The starting design is a 92-residue minibinder of three helices, modelled against IscR, a bacterial regulator of iron-sulfur cluster assembly. Every structure here is a computed model, and every binding outcome is a prediction drawn from those models.

Target sequence: MKLSSRSDYATKAMLELSTTPDKPVNLAYLAQVEDISISYLEQIFSLLRKHNLVKSVRGPGGGYILSKPMSEITISDIVKAIDMDRKSKKIAQSEQHSDPSHQPASQQMWEQLSCMVYDYLSTISLEDIHNARNLQLEHEQASSGTQAA

Starting design: SEEEERLEEESETLIGLRDIILDLMKIINEFKILINREGLKLLKELIKVIEEFAKKVDPESVKYFREQLKELKKRFAEAVKRYKERERRRRR

A model of the two together, with the target as the first chain:
């Protein structure tokens, strides 16, 4: 399992959507903010929509919104949608031609580490990120006004 | 040959471990103020498991891998410090 730059861009896009959860955000805006092509974002959002993390809104002012509250979307959900697509698991399963219990030790290690990485990522919601940003801004403002060693 | 397959497998293992370490450092940097108590516990265990697997890999290759792991542990320690400082401020 490998966390990609696509996962990083997907997470940033989801954070942008979560800033205004009820207002659709168009891909041209997101492409400008993240400094990447619209075509690349279309690929990312295709996966996000497939995994029910966003939904499209038709018409003028249309775009994408979160499909569920930002408290229910974790970094693990986003990374799984981008990096552990079911197509990849399906291909790996179709390549399996031996007893599943007969696997190399390195594969068992990767499965353990992958599970542990996703467990860690599942503790961080989009809401947690927004709450942390607000707290950090408040603390930086307070610290600059009352800096004591 | 079996030796060639073994060396290739060890190389892929080292590359995979490095990628996980780099990804974790990237996540910690992006969300360095977001580690909660459960997340800190899980990340600590993950680092421990990575260290255990690194010990099973070829000793000469471990030098490069250990520098990256040392940096990850440093960033984890910084994240723990920030978390503890925020918890003290909340309790006031």
């Amino acid at each position: 399992m490998k966390l990609s730059s696509r996962s990083d861009y997907a997470t940033k896009a989801m954070l942008e959507l979560s800033t205004t959860p009820d207002k659709p955000v168009n891909l041209a805006y997101l492409a400008q903010v993240e400094d990447i092509s619209i075509s690349y974002l279309e690929q990312i959002f295709s996966l996000l929509r497939k995994h029910n993390l966003v939904k499209s809104v038709r018409g003028p002012g249309g775009g994408y919104i979160l499909s569920k509250p930002m408290s229910e979307i974790t970094i693990s959900d986003i990374v799984k949608a981008i990096d552990m697509d079911r197509k990849s698991k399906k291909i790996a399963q179709s390549e399996q031609h031996s007893d599943p219990s007969h696997q190399p030790a390195s594969q068992q290690m990767w499965e353990q580490l992958s599970c542990m990485v996703y467990d860690y990522l599942s503790t961080i919601s989009l809401e947690d990120i927004h709450n942390a940003r607000n707290l950090q801004l408040e603390h930086e403002q307070a610290s600059s006004g009352t800096q004591a060693a | 040959s079996e030796e060639e397959e073994r060396l290739e497998e060890e190389s892929e293992t080292l590359i995979g471990l490095r990628d996980i370490i780099l990804d974790l450092m990237k996540i910690i940097n992006e969300f360095k103020i977001l580690i909660n108590r459960e997340g800190l516990k899980l990340l600590k265990e993950l680092i421990k498991v990575i260290e255990e697997f690194a010990k099973k890999v070829d000793p000469e290759s471990v030098k490069y891998f250990r520098e990256q792991l040392k940096e990850l542990k440093k960033r984890f320690a910084e994240a723990v410090k920030r978390y503890k400082e925020r918890e003290r401020r909340r309790r006031r």

The binder's first two helices lie against a largely hydrophobic stretch of the target, from M109 to Y120. Helix 1 also reaches the target's N-terminus at K2 and L3, and its far end rests on the target's I129 and A132. Each mutant is compared with the current lead, initially this design. All substitutions are in the binder.

## Mutant 1: E45I and L46A

In helix 2, E45 grazes the target's M116, while L46 rests on M116 and V117. With both replaced, the mutant ranks about level with the start and is set aside.

I45 now leans on the target's M116 and A46 on L113, but the binder's V49 loses both of those contacts. Gains and losses may simply cancel.

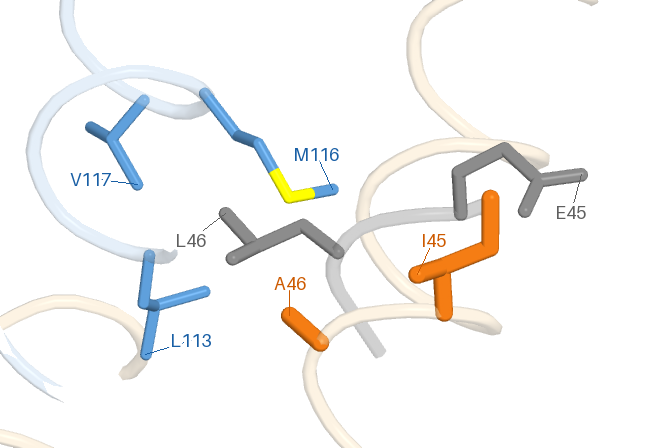
L46A and E45I near the target's L113, M116 and V117, with old side chains gray, new ones orange and target residues blue. These views use one predicted model apiece and draw its polar contacts as dashes; the text goes by what most predictions agree on, which may be fewer bonds.

## Mutant 2: G16Y and I33L

Both positions are in helix 1, where G16 hardly meets the target's W110 and I33 sits against A132. The score is essentially unchanged, and neither substitution is kept.

Y16 lies against the target's W110 and L113 and hydrogen bonds to the W110 backbone. L33 leaves the target's A132, however, and the binder's D19 leaves K2, which may offset the tyrosine's contacts.

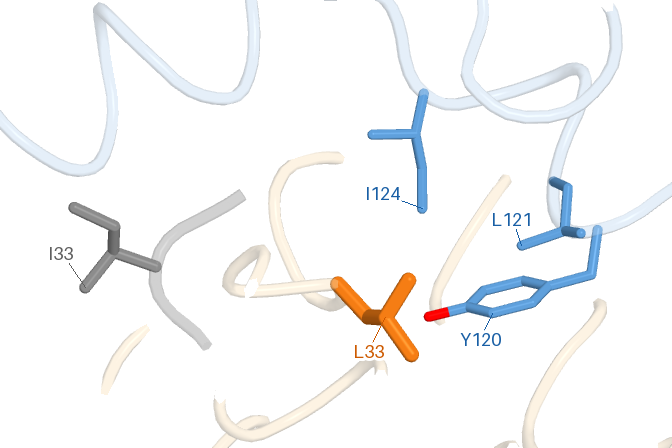
I33L with the target's Y120, L121 and I124, the old binder laid onto the new pose.

## Mutant 3: L46I and V49T

L46 contacts the target's M116 and V117, and V49, a turn further along helix 2, contacts L113 and M116. This mutant is a better predicted binder and becomes the current lead.

I46 keeps the leucine's partners and adds the target's Y120, while T49 keeps those of the similarly shaped valine. Isoleucine's branching may suit this surface, though the two substitutions cannot be credited separately.

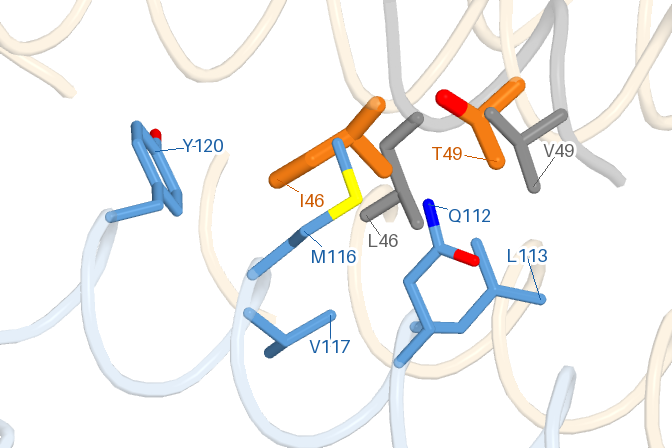
L46I and V49T beside the target's L113, M116, V117 and Y120.

## Mutant 4: L42K and L43K

These neighboring helix 2 leucines both touch the target's Y120, and L42 also reaches D119. With lysine at both, the mutant ranks lower and is dropped.

The model cannot place the binder with confidence, so there are no new contacts to read. Two charges are plausibly a poor replacement for hydrophobic cover on an aromatic ring.

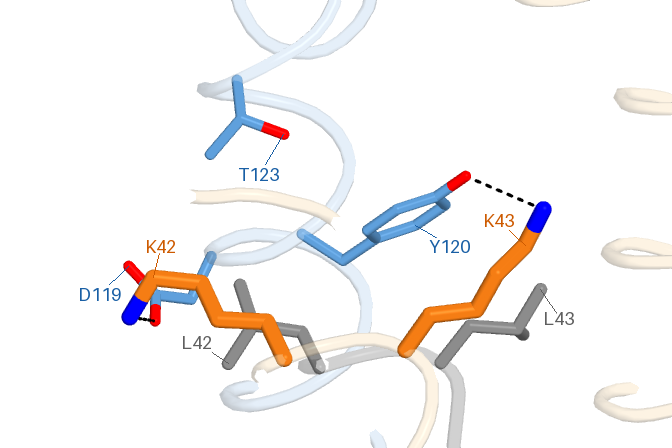
L42K and L43K with the target's D119, Y120 and T123.

## Mutant 5: G16A and L43P

G16 in helix 1 only brushes the target's W110, and L43 in helix 2 rests on Y120. The mutant is far inferior by the score, so the current lead stays.

Its position on the target is uncertain. Proline is the likelier culprit, since it lacks the backbone NH that a helix uses for hydrogen bonding, but the alanine is not tested alone.

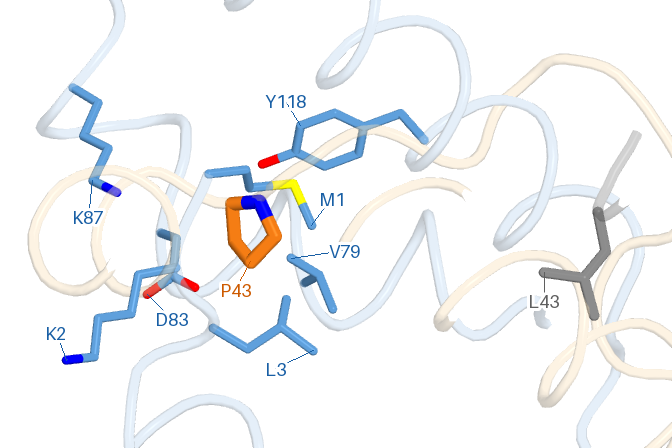
L43P, with the mutant laid onto the earlier design's pose and target residues including M1, K2, L3 and Y118 drawn.

## Mutant 6: L17Q and F31E

In helix 1, L17 touches the target's W110, and F31 sits among T11, L15 and I129. The result is a poorer predicted binder, which is not pursued.

The binder shifts on the target. Q17 still meets the target's W110, but E31 trades the ring's contacts for a salt bridge with R133. That ion pair probably cannot repay the lost hydrophobic packing.

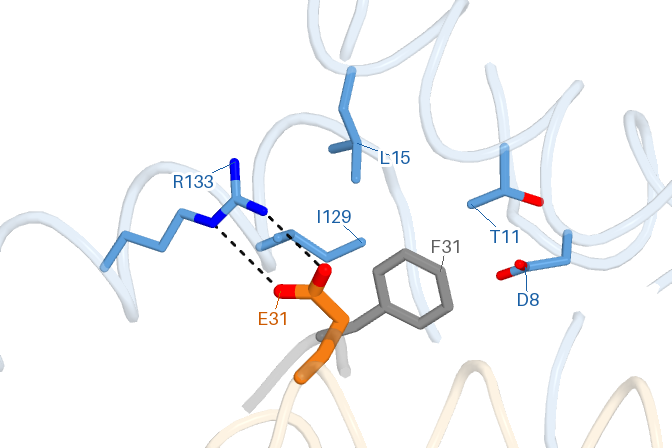
F31E with the target's T11, L15, I129 and R133.

## Mutant 7: T13W and R89N

T13 in helix 1 lightly touches the target's S106 and W110, as R89 in helix 3 does H139. The ranking hardly moves, and the current lead is retained.

W13 spreads over the target's S106, Q107 and W110, and N89 settles against H139. Meanwhile the binder's L17 loses W110 and its E9 loses a hydrogen bond to S106, so the tryptophan seems to exchange one set of contacts for another.

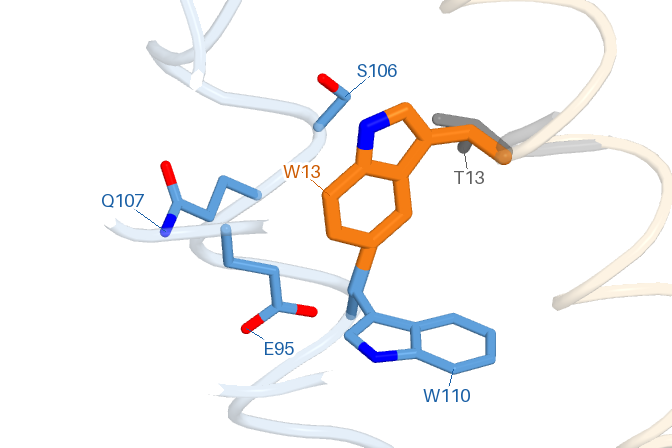
T13W with the target's S106, Q107 and W110, the old binder laid onto the new pose.

## Mutant 8: F31Y and G39R

F31 in helix 1 contacts the target's T11, L15 and I129, while G39 in helix 2 scarcely reaches Y120 and T123. This mutant ranks far higher and takes over as the current lead.

Y31 keeps the target's I129 and now meets I75 and I124. R39 lies along the target's Y120, T123 and I124, hydrogen bonds to T123 at both side chain and backbone, and forms a salt bridge with D128. Arginine likely suits this spot because its long stem can pack while its charged tip finds polar partners. How the gain divides between the substitutions is unknown.

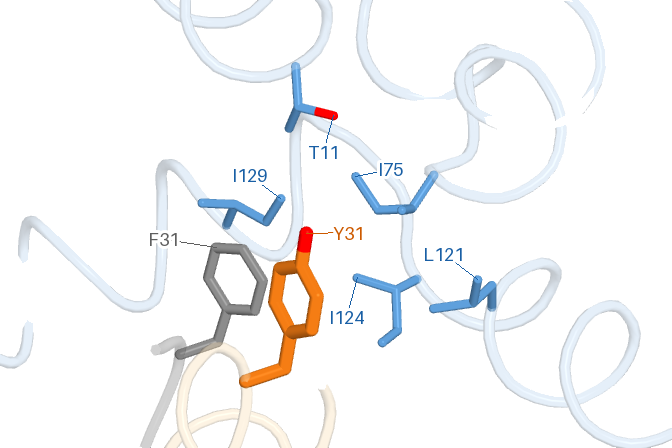
F31Y with the target's T11, I75, I124 and I129, the old binder laid onto the new pose.

## Mutant 9: L43S and E45K

In helix 2, L43 lies against the target's Y120, and E45 is at the fringe of M116. Predicted binding is much poorer, and the pair is discarded.

K45 gains contact with the target's M116, but S43 has no stable partner. The binder's I27 also loses the target's Y120, and Y31 loses I124. Serine may be too small and polar to support the packing in this area.

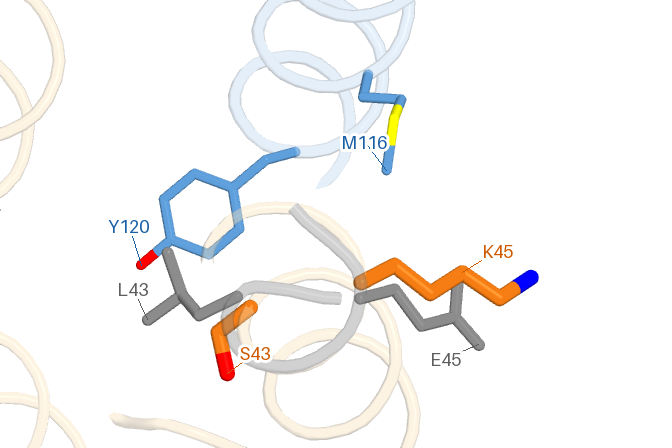
E45K and L43S beside the target's M116 and Y120.

## Mutant 10: Y31H and I46L

Y31 in helix 1 touches the target's I75, I124 and I129, and I46 in helix 2 covers M116 and V117. The mutant is inferior by the score, leaving the current lead in place.

L46 keeps the same partners, whereas H31 only skims the target's I129, and the binder's D19 loses its salt bridge to K2. Histidine, smaller and more polar than tyrosine, probably fits the cluster of isoleucines less well.

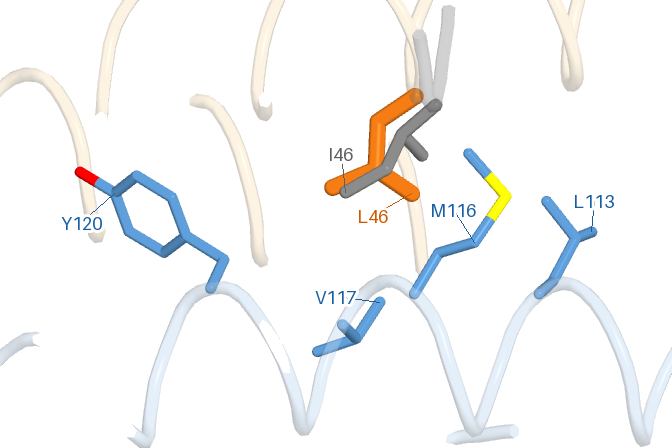
I46L with the target's L113, M116, V117 and Y120.

## Mutant 11: I20S and I46V

I20 in helix 1 rests on the target's W110 and L113, and I46 in helix 2 on M116 and V117. Shortening both gives a mutant that ranks lower and is not kept.

S20 barely reaches its former partners, and V46 holds only the target's M116. Thinner hydrophobic packing on both helices is the likely cost.

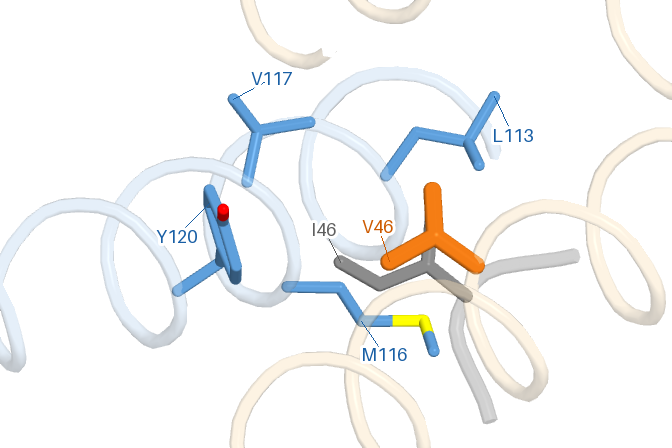
I46V with the target's L113, M116, V117 and Y120.

## Mutant 12: I35M and L43W

I35, in the loop after helix 1, grazes the target's Y120, which L43 contacts directly. This is a poorer predicted binder, so the current lead stands.

M35 remains marginal, and W43 finds no consistent contact despite its size. The binder's I27 loses the target's Y120, and Y31 loses I124. The bulky ring may disturb the surrounding fit.

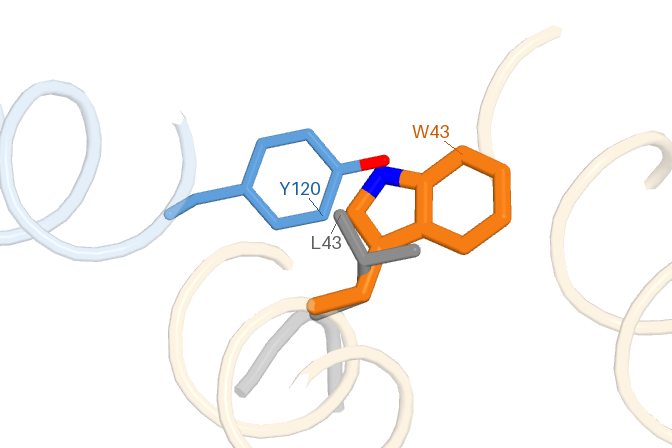
L43W beside the target's Y120.

## Mutant 13: R39T and L42N

In helix 2, R39 engages the target's Y120, T123, I124 and D128, and L42 touches Y120. The mutant ranks far lower and is dropped.

Both new residues still meet the target's Y120, but the arginine's hydrogen bonds and salt bridge are gone. Threonine is presumably too short to replace them, although the polar N42 may share the blame.

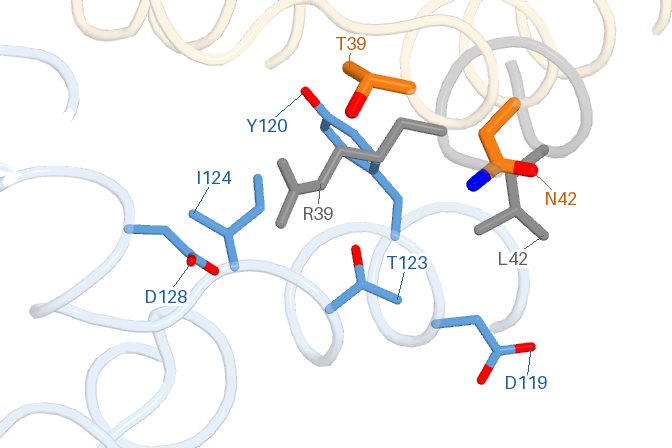
R39T and L42N with the target's Y120, T123, I124 and D128.

## Mutant 14: Y31L and L43I

Y31 in helix 1 contacts the target's I75, I124 and I129, and L43 in helix 2 contacts Y120. By the score this mutant is far inferior, and neither substitution is carried forward.

I43 still touches the target's Y120, while L31 keeps I124 and I129 but misses I75. The binder's D19 also loses its salt bridge to K2. Leucine may lack tyrosine's reach, but these modest changes do not fully explain so large a drop.

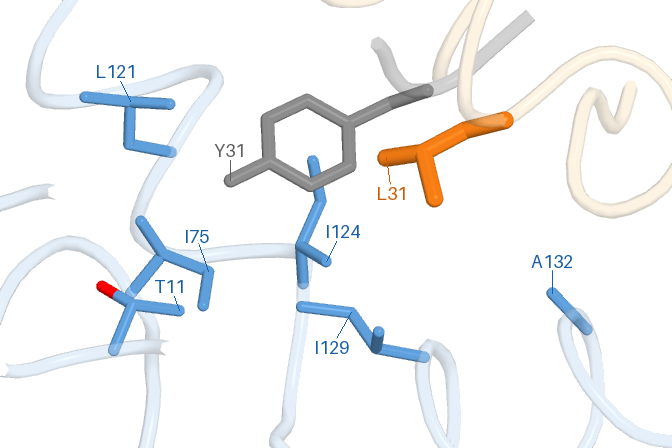
Y31L with the target's I75, I124 and I129.

## Mutant 15: I33E and F76Y

I33 in helix 1 lies against the target's A132 and Q136, and F76 in helix 3 has no regular contact with the target. The mutant is superior by the score and becomes the current lead.

E33 only brushes those two target residues, and Y76 stays out of the interface. The contacts do not account for the gain.

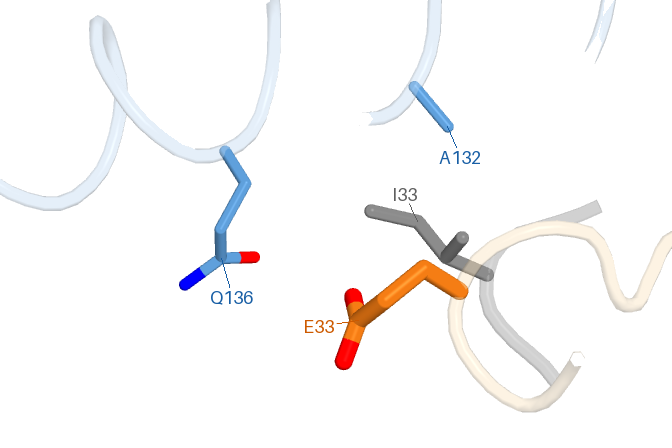
I33E beside the target's A132 and Q136.

## Mutant 16: I20V and E45Q

I20 in helix 1 sits on the target's W110 and L113, while E45 in helix 2 just reaches M116. The mutant ranks about the same, and the current lead is unchanged.

V20 preserves both contacts, and Q45 remains peripheral. A slightly smaller hydrophobic residue appears sufficient at position 20.

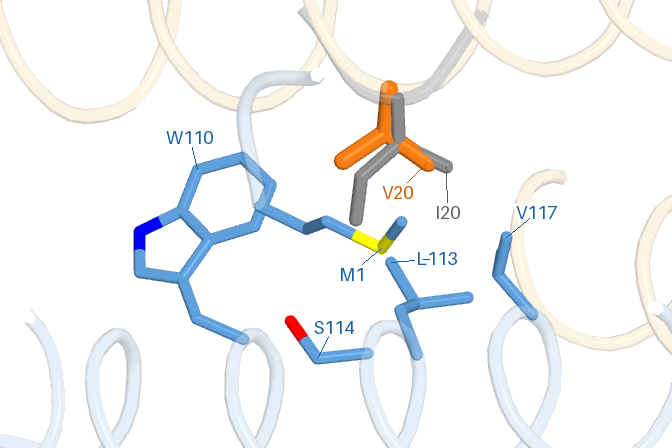
I20V with the target's W110, L113 and V117.

## The final design

The best design overall is mutant 15, carrying F31Y, I33E, G39R, L46I, V49T and F76Y. It ranks far above the start, and its interface is modelled with confidence.

Final sequence: SEEEERLEEESETLIGLRDIILDLMKIINEYKELINRERLKLLKEIIKTIEEFAKKVDPESVKYFREQLKELKKRYAEAVKRYKERERRRRR

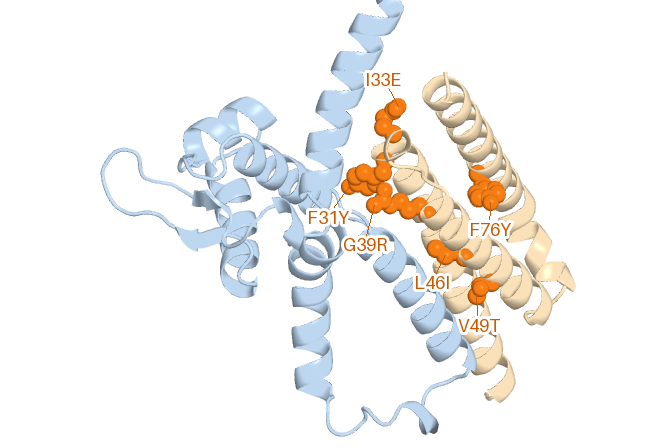
The whole final complex, with the target pale blue, the binder pale orange and side chains that differ from the start as orange spheres.

## What the target wants

The predictions favor hydrophobic cover along the target's W110 to Y120 stretch: isoleucine or valine at binder position 20, leucines at 42 and 43, and isoleucine at 46 paired with threonine at 49. Beyond it, they favor tyrosine at 31 against the target's I75, I124 and I129, together with arginine at 39 reaching T123 and D128. The binder's D19, D23 and K26 make polar contacts with the target's K2, L3 backbone and D8, respectively, though none is varied here.

Because substitutions come in pairs, individual effects remain inferences. Still, every mutant that replaces L43, Y31 or R39 ranks lower, so the predictions argue against changing them, and against small polar or charged residues in the hydrophobic center. Mutants that add a large aromatic at 13 or 16 gain contacts without improving predicted binding.